This site asks a binder to cover nonpolar patches on several helices while accommodating the arginines, carboxylates and exposed backbone groups around them. The target is an HTH AraC/XylS-type domain-containing protein from Mycolicibacterium, and the binder is a nanobody. All structures are computed, as is every verdict of stronger, weaker or unchanged binding; nothing is measured.

Target sequence: MNSLLHLQPSNYHGDFVRPSERATLRVVRDAIEYIDAHLAEPLTMKTIANNIHMSIRSIQQGFRTQLGVTPIAYVRERRLVRVHDELADALPSDGAKVTAIATRWGFAHLGSFAAEYRKRWGESPSETLRR

Starting nanobody: QVQLVESGGGLVQAGGSLKVSCAASGRTKFINIMAWFRQAPGKEREFVSGITSDGNTEYADSVKGRFTISRDNTKNTVSLQMDSLKPEDTAVYYCAASYLPARTLSIVELYYYWGQGTQVTVSS

Backbone model:
């Protein structure tokens, strides 16, 4: 549902929406769509910018204005959400492992991942998996 | 991991009022942003209104002054009071939620979880 809802220009058309506001919104939406589709892959500002054909500066400014976070902080948050949802949805018969799930979603340093996970969710990844 | 269920849709005459509600269940502790989107026949889904866990709100220009969003974090519900309804407000109204904080709530790609929708019909 998330990425497929972007089928036409903003519903701001015909009102007093300025072209620069629409362009900024487009940059952020394109970046979000790309990031969400490639969360399990290496993501850098250069990778994102090249693939959506926008400058790094415009992406950074758009994220600051529209989301209040940096693009890389957005990537990290989305990855934490993906890991959390996968751990919470895991069935006992799946044989799920925290390390495999975290690595799949791009966390290279598992000790720092575990600390960041606990800070975000208030429990360890293992605690989420066992629930 | 979050389920959203809308209620309160129905048929109302132009100029009337209606309140739709959305109840969240499951792992709701970390929901930050919640919103209403709507989709009329033959049209694309569009943002109506959103609200953060801190109570910051956003409204589409087409509904400002007529619609009021509110949220009960204790019950994990969000409601949309719709006044001065017009035939153009006829649509399926969808509840949406995400764990993300955001300043602009109208970005549809931010929302991870979606309800099944509730029909609102405004007769002229």
């Amino acid at each position: 549902m998330n990425s497929l809802l972007h089928l036409q220009p903003s519903n701001y058309h015909g009102d007093f929406v300025r072209p620069s506001e629409r362009a900024t919104l487009r940059v952020v939406r394109d970046a979000i769509e790309y990031i969400d589709a490639h969360l399990a892959e290496p993501l850098t500002m250069k990778t994102i910018a090249n693939n959506i054909h926008m400058s790094i500066r415009s992406i950074q400014q758009g994220f600051r204005t529209q989301l209040g976070v940096t693009p890389i902080a957005y990537v990290r948050e989305r990855r934490l959400v993906r890991v959390h949802d996968e751990l919470a949805d895991a069935l006992p018969s799946d044989g799920a492992k925290v390390t495999a799930i975290a690595t799949r979603w791009g966390f290279a340093h598992l000790g720092s991942f575990a600390a960041e996970y606990r800070k975000r969710w208030g429990e360890s990844p293992s605690e989420t998996l066992r629930r | 991991q979050v389920q959203l269920v809308e209620s309160g849709g129905g048929l109302v005459q132009a100029g009337g009022s209606l309140k739709v509600s959305c109840a969240a269940s499951g792992r709701t502790k970390f929901i930050n942003i919640m919103a209403w989107f709507r989709q009329a026949p033959g049209k694309e889904r569009e943002f109506v209104s959103g609200i953060t866990s801190d109570g910051n709100t956003e409204y589409a220009d087409s509904v400002k002054g007529r619609f009021t969003i509110s949220r009960d974090n204790t019950k994990n519900t969000v409601s949309l009071q719709m006044d001065s309804l017009k035939p153009e407000d006829t649509a399926v109204y969808y509840c949406a939620a995400s764990y993300l904080p955001a300043r602009t709530l109208s970005i549809v790609e931010l929302y991870y979880y979606w309800g099944q929708g509730t029909q609102v019909t405004v007769s002229s």

Numbering is sequential along each chain and follows no antibody scheme. All mutations are in the binder. Its CDR3 makes most of the starting contacts, reaching from target Leu25 and Arg29 past Gln66 to Asp85, while CDR1 meets target His84, Trp121 and Glu123.

## Design 1: L100H

The CDR3 mutation L100H leaves predicted binding about the same, so the starting nanobody remains the current lead. Leucine rests against target Tyr74 and Glu77, whereas histidine keeps only Tyr74. The Glu77 contact appears dispensable.

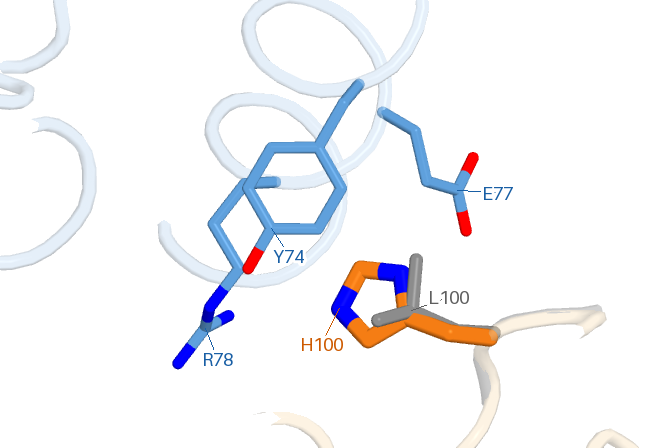
L100H beside target Tyr74, Glu77 and Arg78, with the old side chain gray, the new one orange and target residues blue. Here and below, any dashes link polar atoms that lie close in one sampled model; the text goes by what most predictions agree on, which may be fewer bonds.

## Design 2: Y111F

Y111F scores level with the lead and is not kept. Neither ring at this CDR3 position touches the target consistently. Hydrogen bonds from binder Gln1 to target Asp89 and binder Tyr112 to target Arg78 disappear without evident cost.

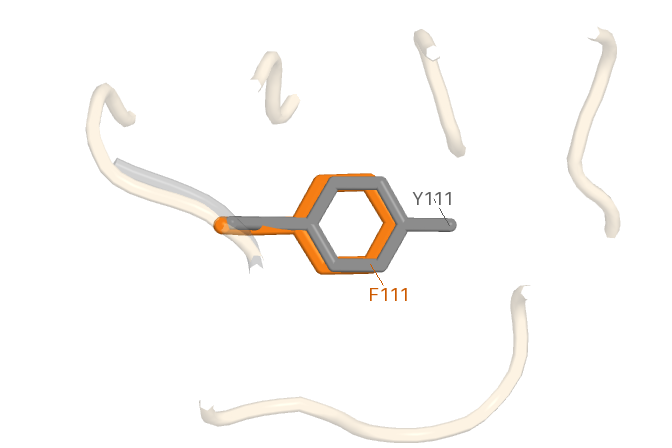
Y111F, with no target residue near enough to draw.

## Design 3: L100I and Y112L

Together, L100I and Y112L are predicted to strengthen binding, and both enter the lead. Binder Ile100 keeps target Tyr74 and trades Glu77 for Arg78. Binder Leu112 only grazes target Arg78 and Val81, giving up tyrosine's packing and its hydrogen bond to Arg78. Isoleucine's branching may fit better, but neither mutation is tested alone.

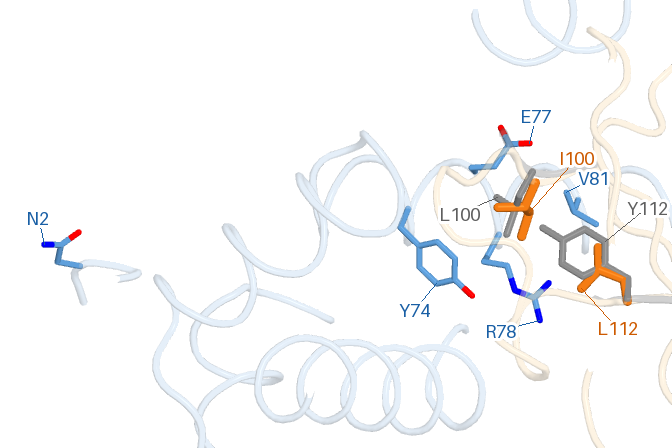
L100I and Y112L with target Asn2, Tyr74, Glu77, Arg78 and Val81.

## Design 4: T104V, V108T and L110R

The combination T104V, V108T and L110R scores far below the lead and is dropped. It yields no reliable pose, so any explanation rests on the old contacts. Valine lacks the hydroxyl that lets binder Thr104 hydrogen-bond to target Gln66, and arginine puts a charge where binder Leu110 lies against target Ile32 and Leu67. Either could hurt; binder Val108 has only a glancing contact with target Arg29 to lose.

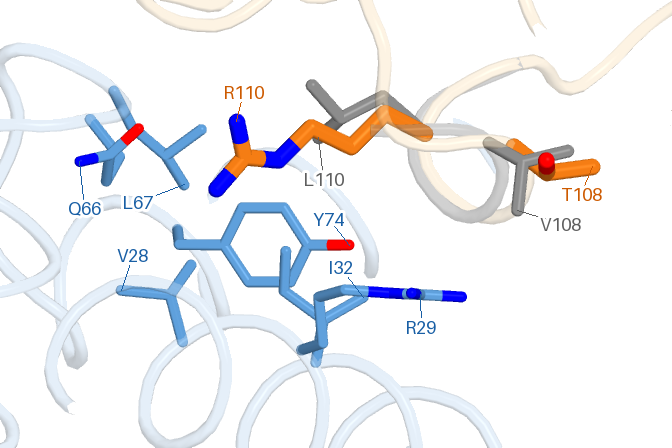
L110R and V108T laid onto the earlier pose, near target Arg29, Ile32, Leu67 and Tyr74.

## Design 5: Y113L

With Y113L the modelled interaction gets weaker, and tyrosine stays. Leucine cannot replace its hydrogen bond to target Asp85 and finds no lasting contact, which suggests that the tyrosine's reach and hydroxyl matter. Binder Arg27 also loses its packing against target His84.

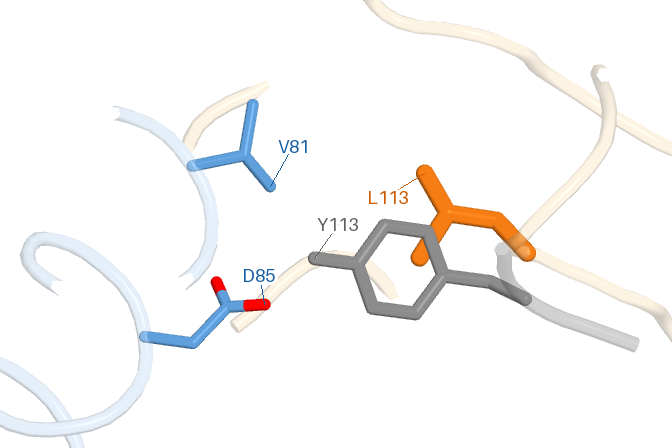
Y113L beside target Val81 and Asp85.

## Design 6: L110M and Y113R

Pairing L110M with Y113R is predicted to weaken binding, so neither is retained. Binder Met110 merely brushes target Leu67 and Tyr74, losing leucine's fit against Ile32 and Leu67. Binder Arg113 replaces the hydrogen bond to target Asp85 with a salt bridge, while packing on target Ala88 and Asp89 is lost elsewhere. A new charge pair does not guarantee a net gain.

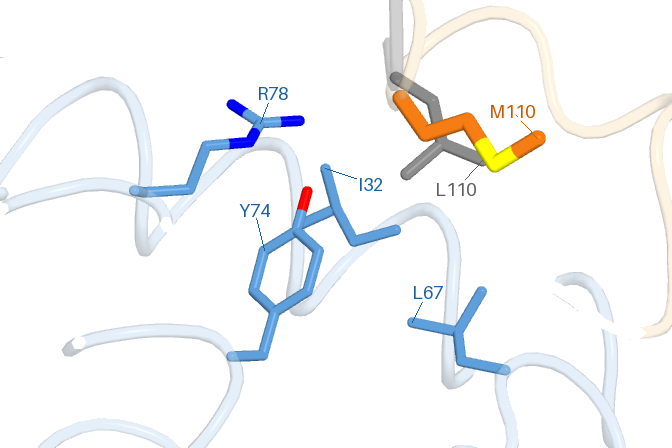
L110M among target Ile32, Leu67, Tyr74 and Arg78.

## Design 7: I100L, L110I and L112E

I100L, L110I and L112E together score about even with the lead, which stands. Binder Leu100 adds target Glu77 to its contacts, and binder Glu112 turns a faint contact with target Arg78 into a salt bridge. Binder Ile110, however, sits more loosely on target Ile32 and Leu67. Gains and losses may cancel.

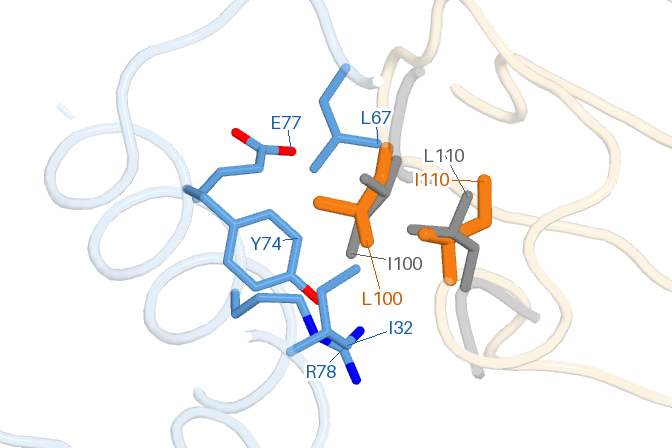
I100L and L110I with target Ile32, Leu67, Tyr74, Glu77 and Arg78.

## Design 8: V108A and Y113H

V108A with Y113H scores below the lead and is set aside. Binder Ala108 loses a marginal contact with target Arg29, and binder His113 fails to hold target Asp85. Binder Tyr99 also loses its backbone hydrogen bond to target Arg120, although binder Asp61 gains contact with target Asp15. The parallel with Y113L points to the missing tyrosine as the likelier cause.

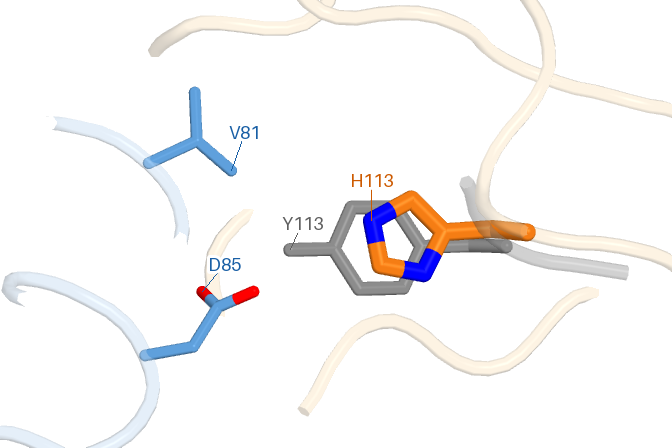
Y113H beside target Val81 and Asp85.

## Design 9: E58Q, R103H and L112R

With E58Q, R103H and L112R, the modelled interaction gets stronger, and this becomes the current lead. Binder Arg112 replaces a loosely touching leucine and forms a salt bridge to target Asp85, despite the like charge of target Arg82 nearby. Binder His103 gives up a hydrogen bond to the target Arg64 backbone, keeps the backbone pairing with Gln66, and lies along Gln66 through Gly68. CDR2 position 58 makes no stable contact before or after. The salt bridge plausibly helps, but its share is not isolated.

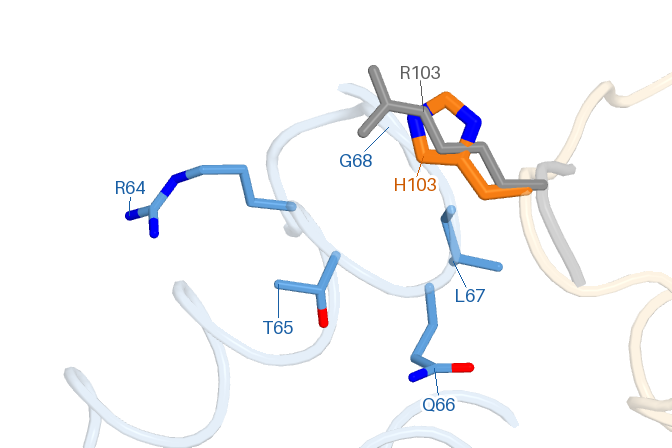
R103H alongside target Arg64 through Gly68.

## Design 10: L110D

L110D is predicted to weaken binding greatly and is discarded. The leucine contacts target Leu67 and hydrogen-bonds through its backbone to target Arg78; with aspartate, the binder cannot be placed confidently. The likely cost is stripping water from a carboxylate beside a nonpolar patch.

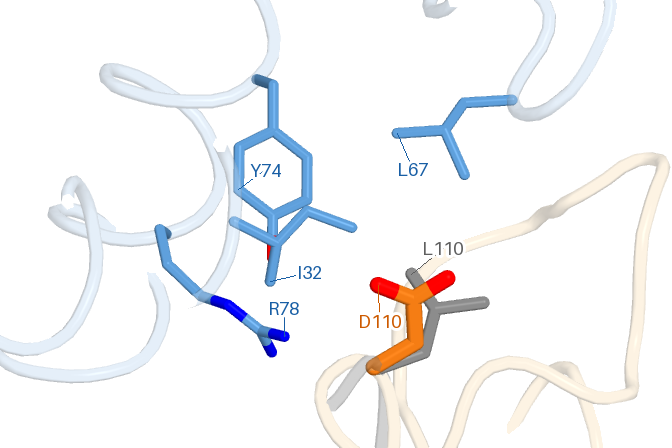
L110D laid onto the earlier pose, with target Ile32, Leu67, Tyr74 and Arg78.

## Design 11: H103R and T104N

H103R plus T104N makes little difference to predicted binding, and the lead is unchanged. Binder Arg103 regains its hydrogen bond to the target Arg64 backbone. Binder Asn104 reproduces threonine's packing and hydrogen bonds with target Gln66, suggesting that another small polar residue can serve here.

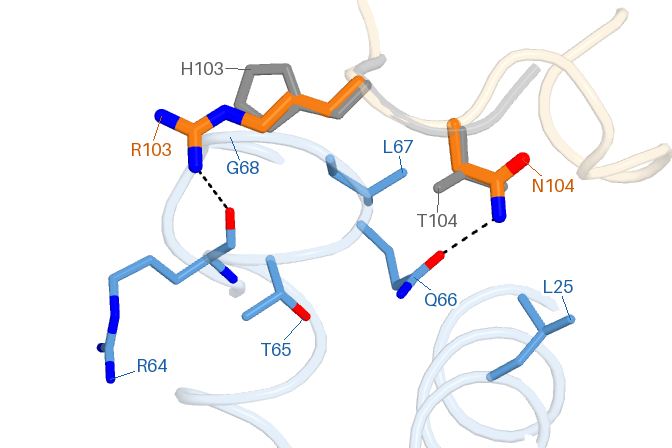
H103R and T104N with target Leu25 and Arg64 through Gly68.

## Design 12: E109W and L110W

Introducing E109W and L110W gives a design that scores on a par with the lead and is not adopted. The pose changes, however. Binder Trp109 touches target Arg29 without glutamate's salt bridge, and binder Trp110 lies on target Leu25 and Val28 instead of Leu67. Both lose their backbone hydrogen bonds to target Arg78. The tie therefore does not show that tryptophans fit the original arrangement.

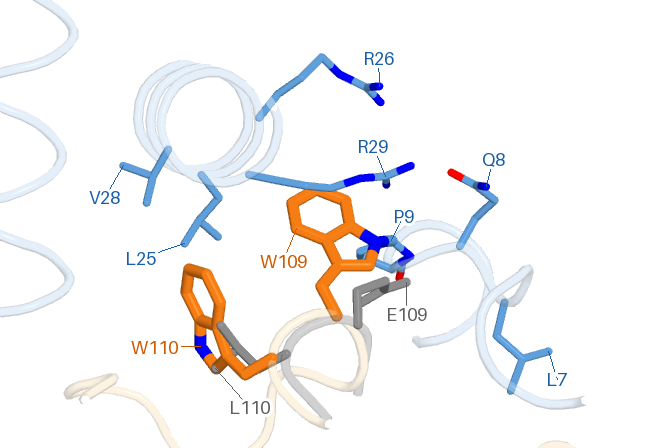
E109W and L110W, with the old binder laid onto the new pose, near target Leu25, Val28 and Arg29.

## Design 13: F30L, L110S and Y113M

With F30L, L110S and Y113M, the design scores far below the lead and is abandoned. No dependable pose emerges. The mutations remove the CDR1 ring resting on target Trp121, the leucine covering target Leu67 and the hydroxyl bonded to target Asp85. Their costs cannot be separated.

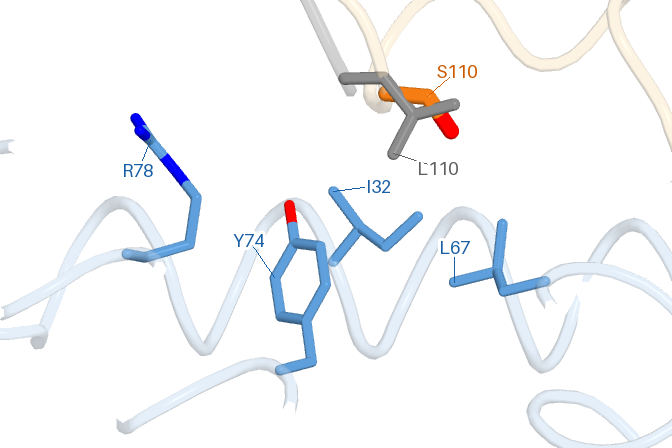
L110S with target Ile32, Leu67, Tyr74 and Arg78.

## Design 14: F30Q, V108Q and R112K

F30Q, V108Q and R112K make the modelled interaction weaker, and none is carried forward. Binder Gln30 keeps contact with target Trp121 and adds hydrogen bonds to target Arg120, while binder Gln108 loses touch with target Arg29. Binder Lys112 pairs with target Asp36 instead of Asp85, close to the positive target Arg78, and binder Tyr113 stops packing against Asp85. The new polar contacts may not repay the looser hold on Asp85 or the lost aromatic ring.

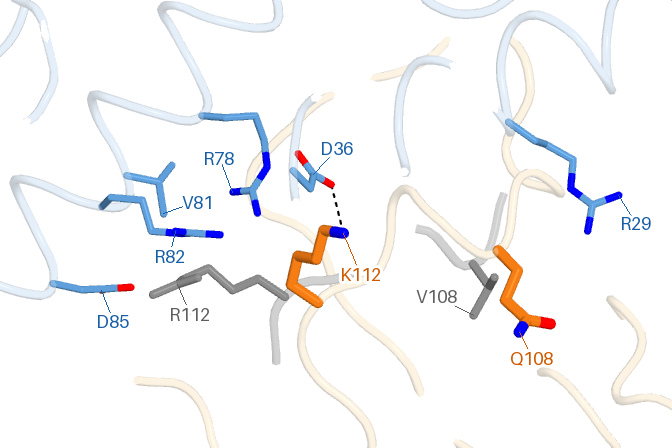
R112K and V108Q with target Arg29, Asp36, Arg78, Arg82 and Asp85.

## Design 15: P101N and R112Q

After P101N and R112Q, predicted binding holds steady, so the lead stays. Binder position 101 skims target Leu67 either way. Binder Gln112 exchanges the salt bridge to target Asp85 for a hydrogen bond to target Arg78, and binder Tyr113 again loses its packing. Neither lost contact appears essential.

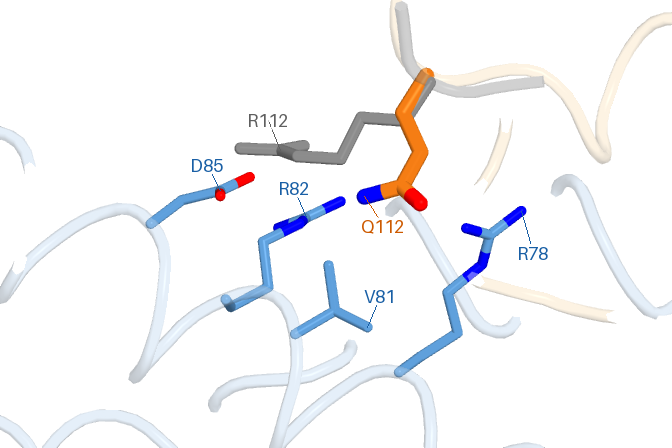
R112Q among target Arg78, Val81, Arg82 and Asp85.

## Design 16: I107W

I107W sharply weakens the modelled interaction and is rejected. Binder Ile107 nestles against target Leu25, whereas the tryptophan variant has no trustworthy pose. The large, rigid indole probably exceeds the available space.

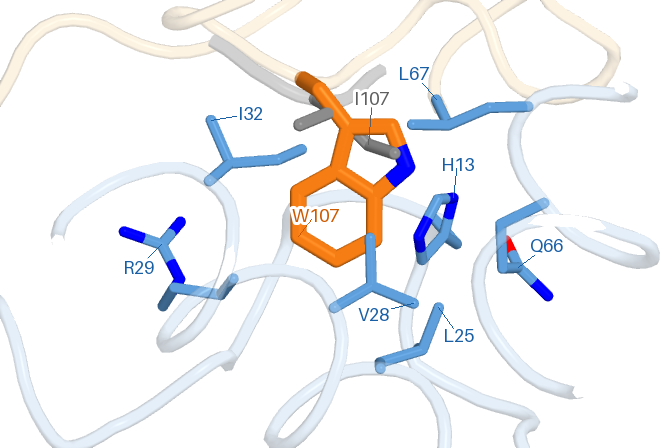
I107W with target residues including Leu25, Val28, Arg29 and Gln66.

## Design 17: L110V

L110V scores above the lead and replaces it. Valine keeps the backbone hydrogen bond to target Arg78 but loses leucine's packing on target Leu67, so the contacts do not explain the gain. A compact nonpolar side chain may let the loop settle more comfortably.

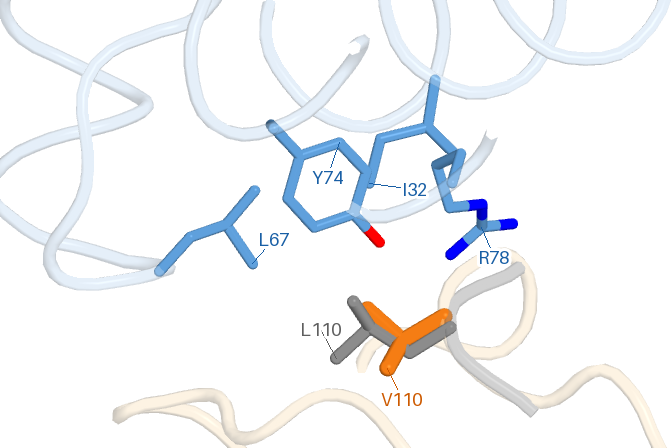
L110V among target Ile32, Leu67, Tyr74 and Arg78.

## Design 18: Y99V and T104L

Combining Y99V and T104L is predicted to weaken binding severely, and neither is kept. Binder Val99 retains target Val81 and the backbone bond to Arg120, but no longer reaches His84 or Trp121. Binder Leu104 keeps only the backbone pairing with target Gln66. Elsewhere, binder Arg27 loses its salt bridge to target Glu123. Lost aromatic coverage and lost hydrogen bonding could both contribute.

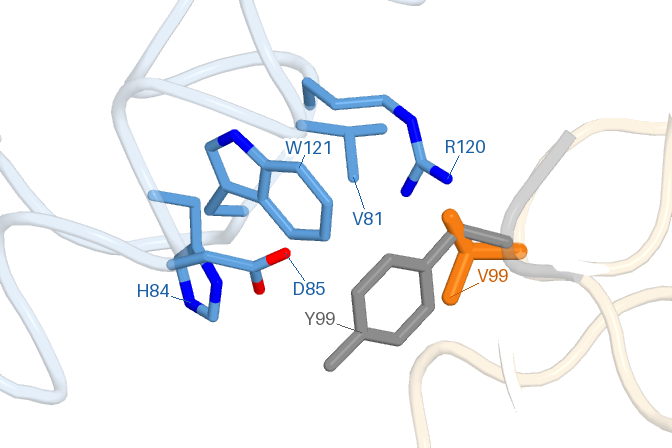
Y99V with target Val81, His84, Asp85, Arg120 and Trp121.

## What this target wants

Design 17 is the best overall, carrying E58Q, L100I, R103H, L110V and Y112R relative to the start. It scores far above the starting nanobody, and its interface is predicted with confidence.

Final nanobody: QVQLVESGGGLVQAGGSLKVSCAASGRTKFINIMAWFRQAPGKEREFVSGITSDGNTQYADSVKGRFTISRDNTKNTVSLQMDSLKPEDTAVYYCAASYIPAHTLSIVEVYRYWGQGTQVTVSS

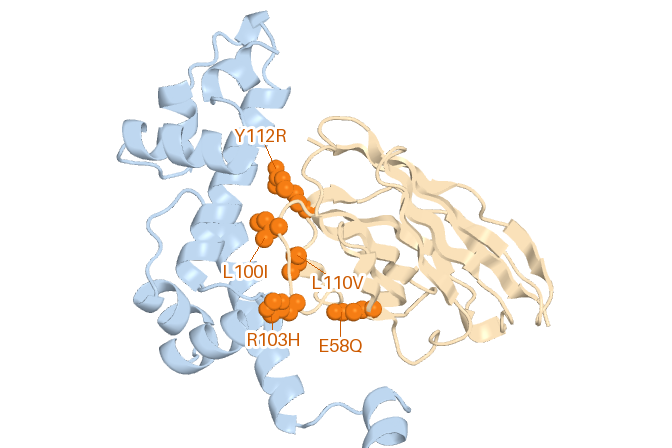
The final complex, with the target pale blue, the binder pale orange and side chains that differ from the start as orange spheres.

The predictions favor a CDR3 with modestly sized aliphatic side chains: Ile107 against target Leu25, Ile100 against target Tyr74 and Arg78, and Val110 with its backbone bonded to target Arg78. They also favor Tyr113 as a hydrogen-bond donor to target Asp85. Evidence from combined mutations, which is less certain, supports a small polar residue at binder position 104 facing target Gln66, and aromatic rings at binder positions 30 and 99 against target Trp121.

Binder position 103 accepts histidine or arginine, both preserving backbone pairing with target Gln66. Binder position 112 is adaptable, with arginine reaching target Asp85 and glutamine or glutamate reaching target Arg78. Every lead retains the salt bridge from binder Glu109 to target Arg29.

On the binder, the predictions argue against charge at 110, and probably serine there too, against tryptophan's bulk at 107, and against replacing Tyr113. Nonpolar residues at 104 are also suspect.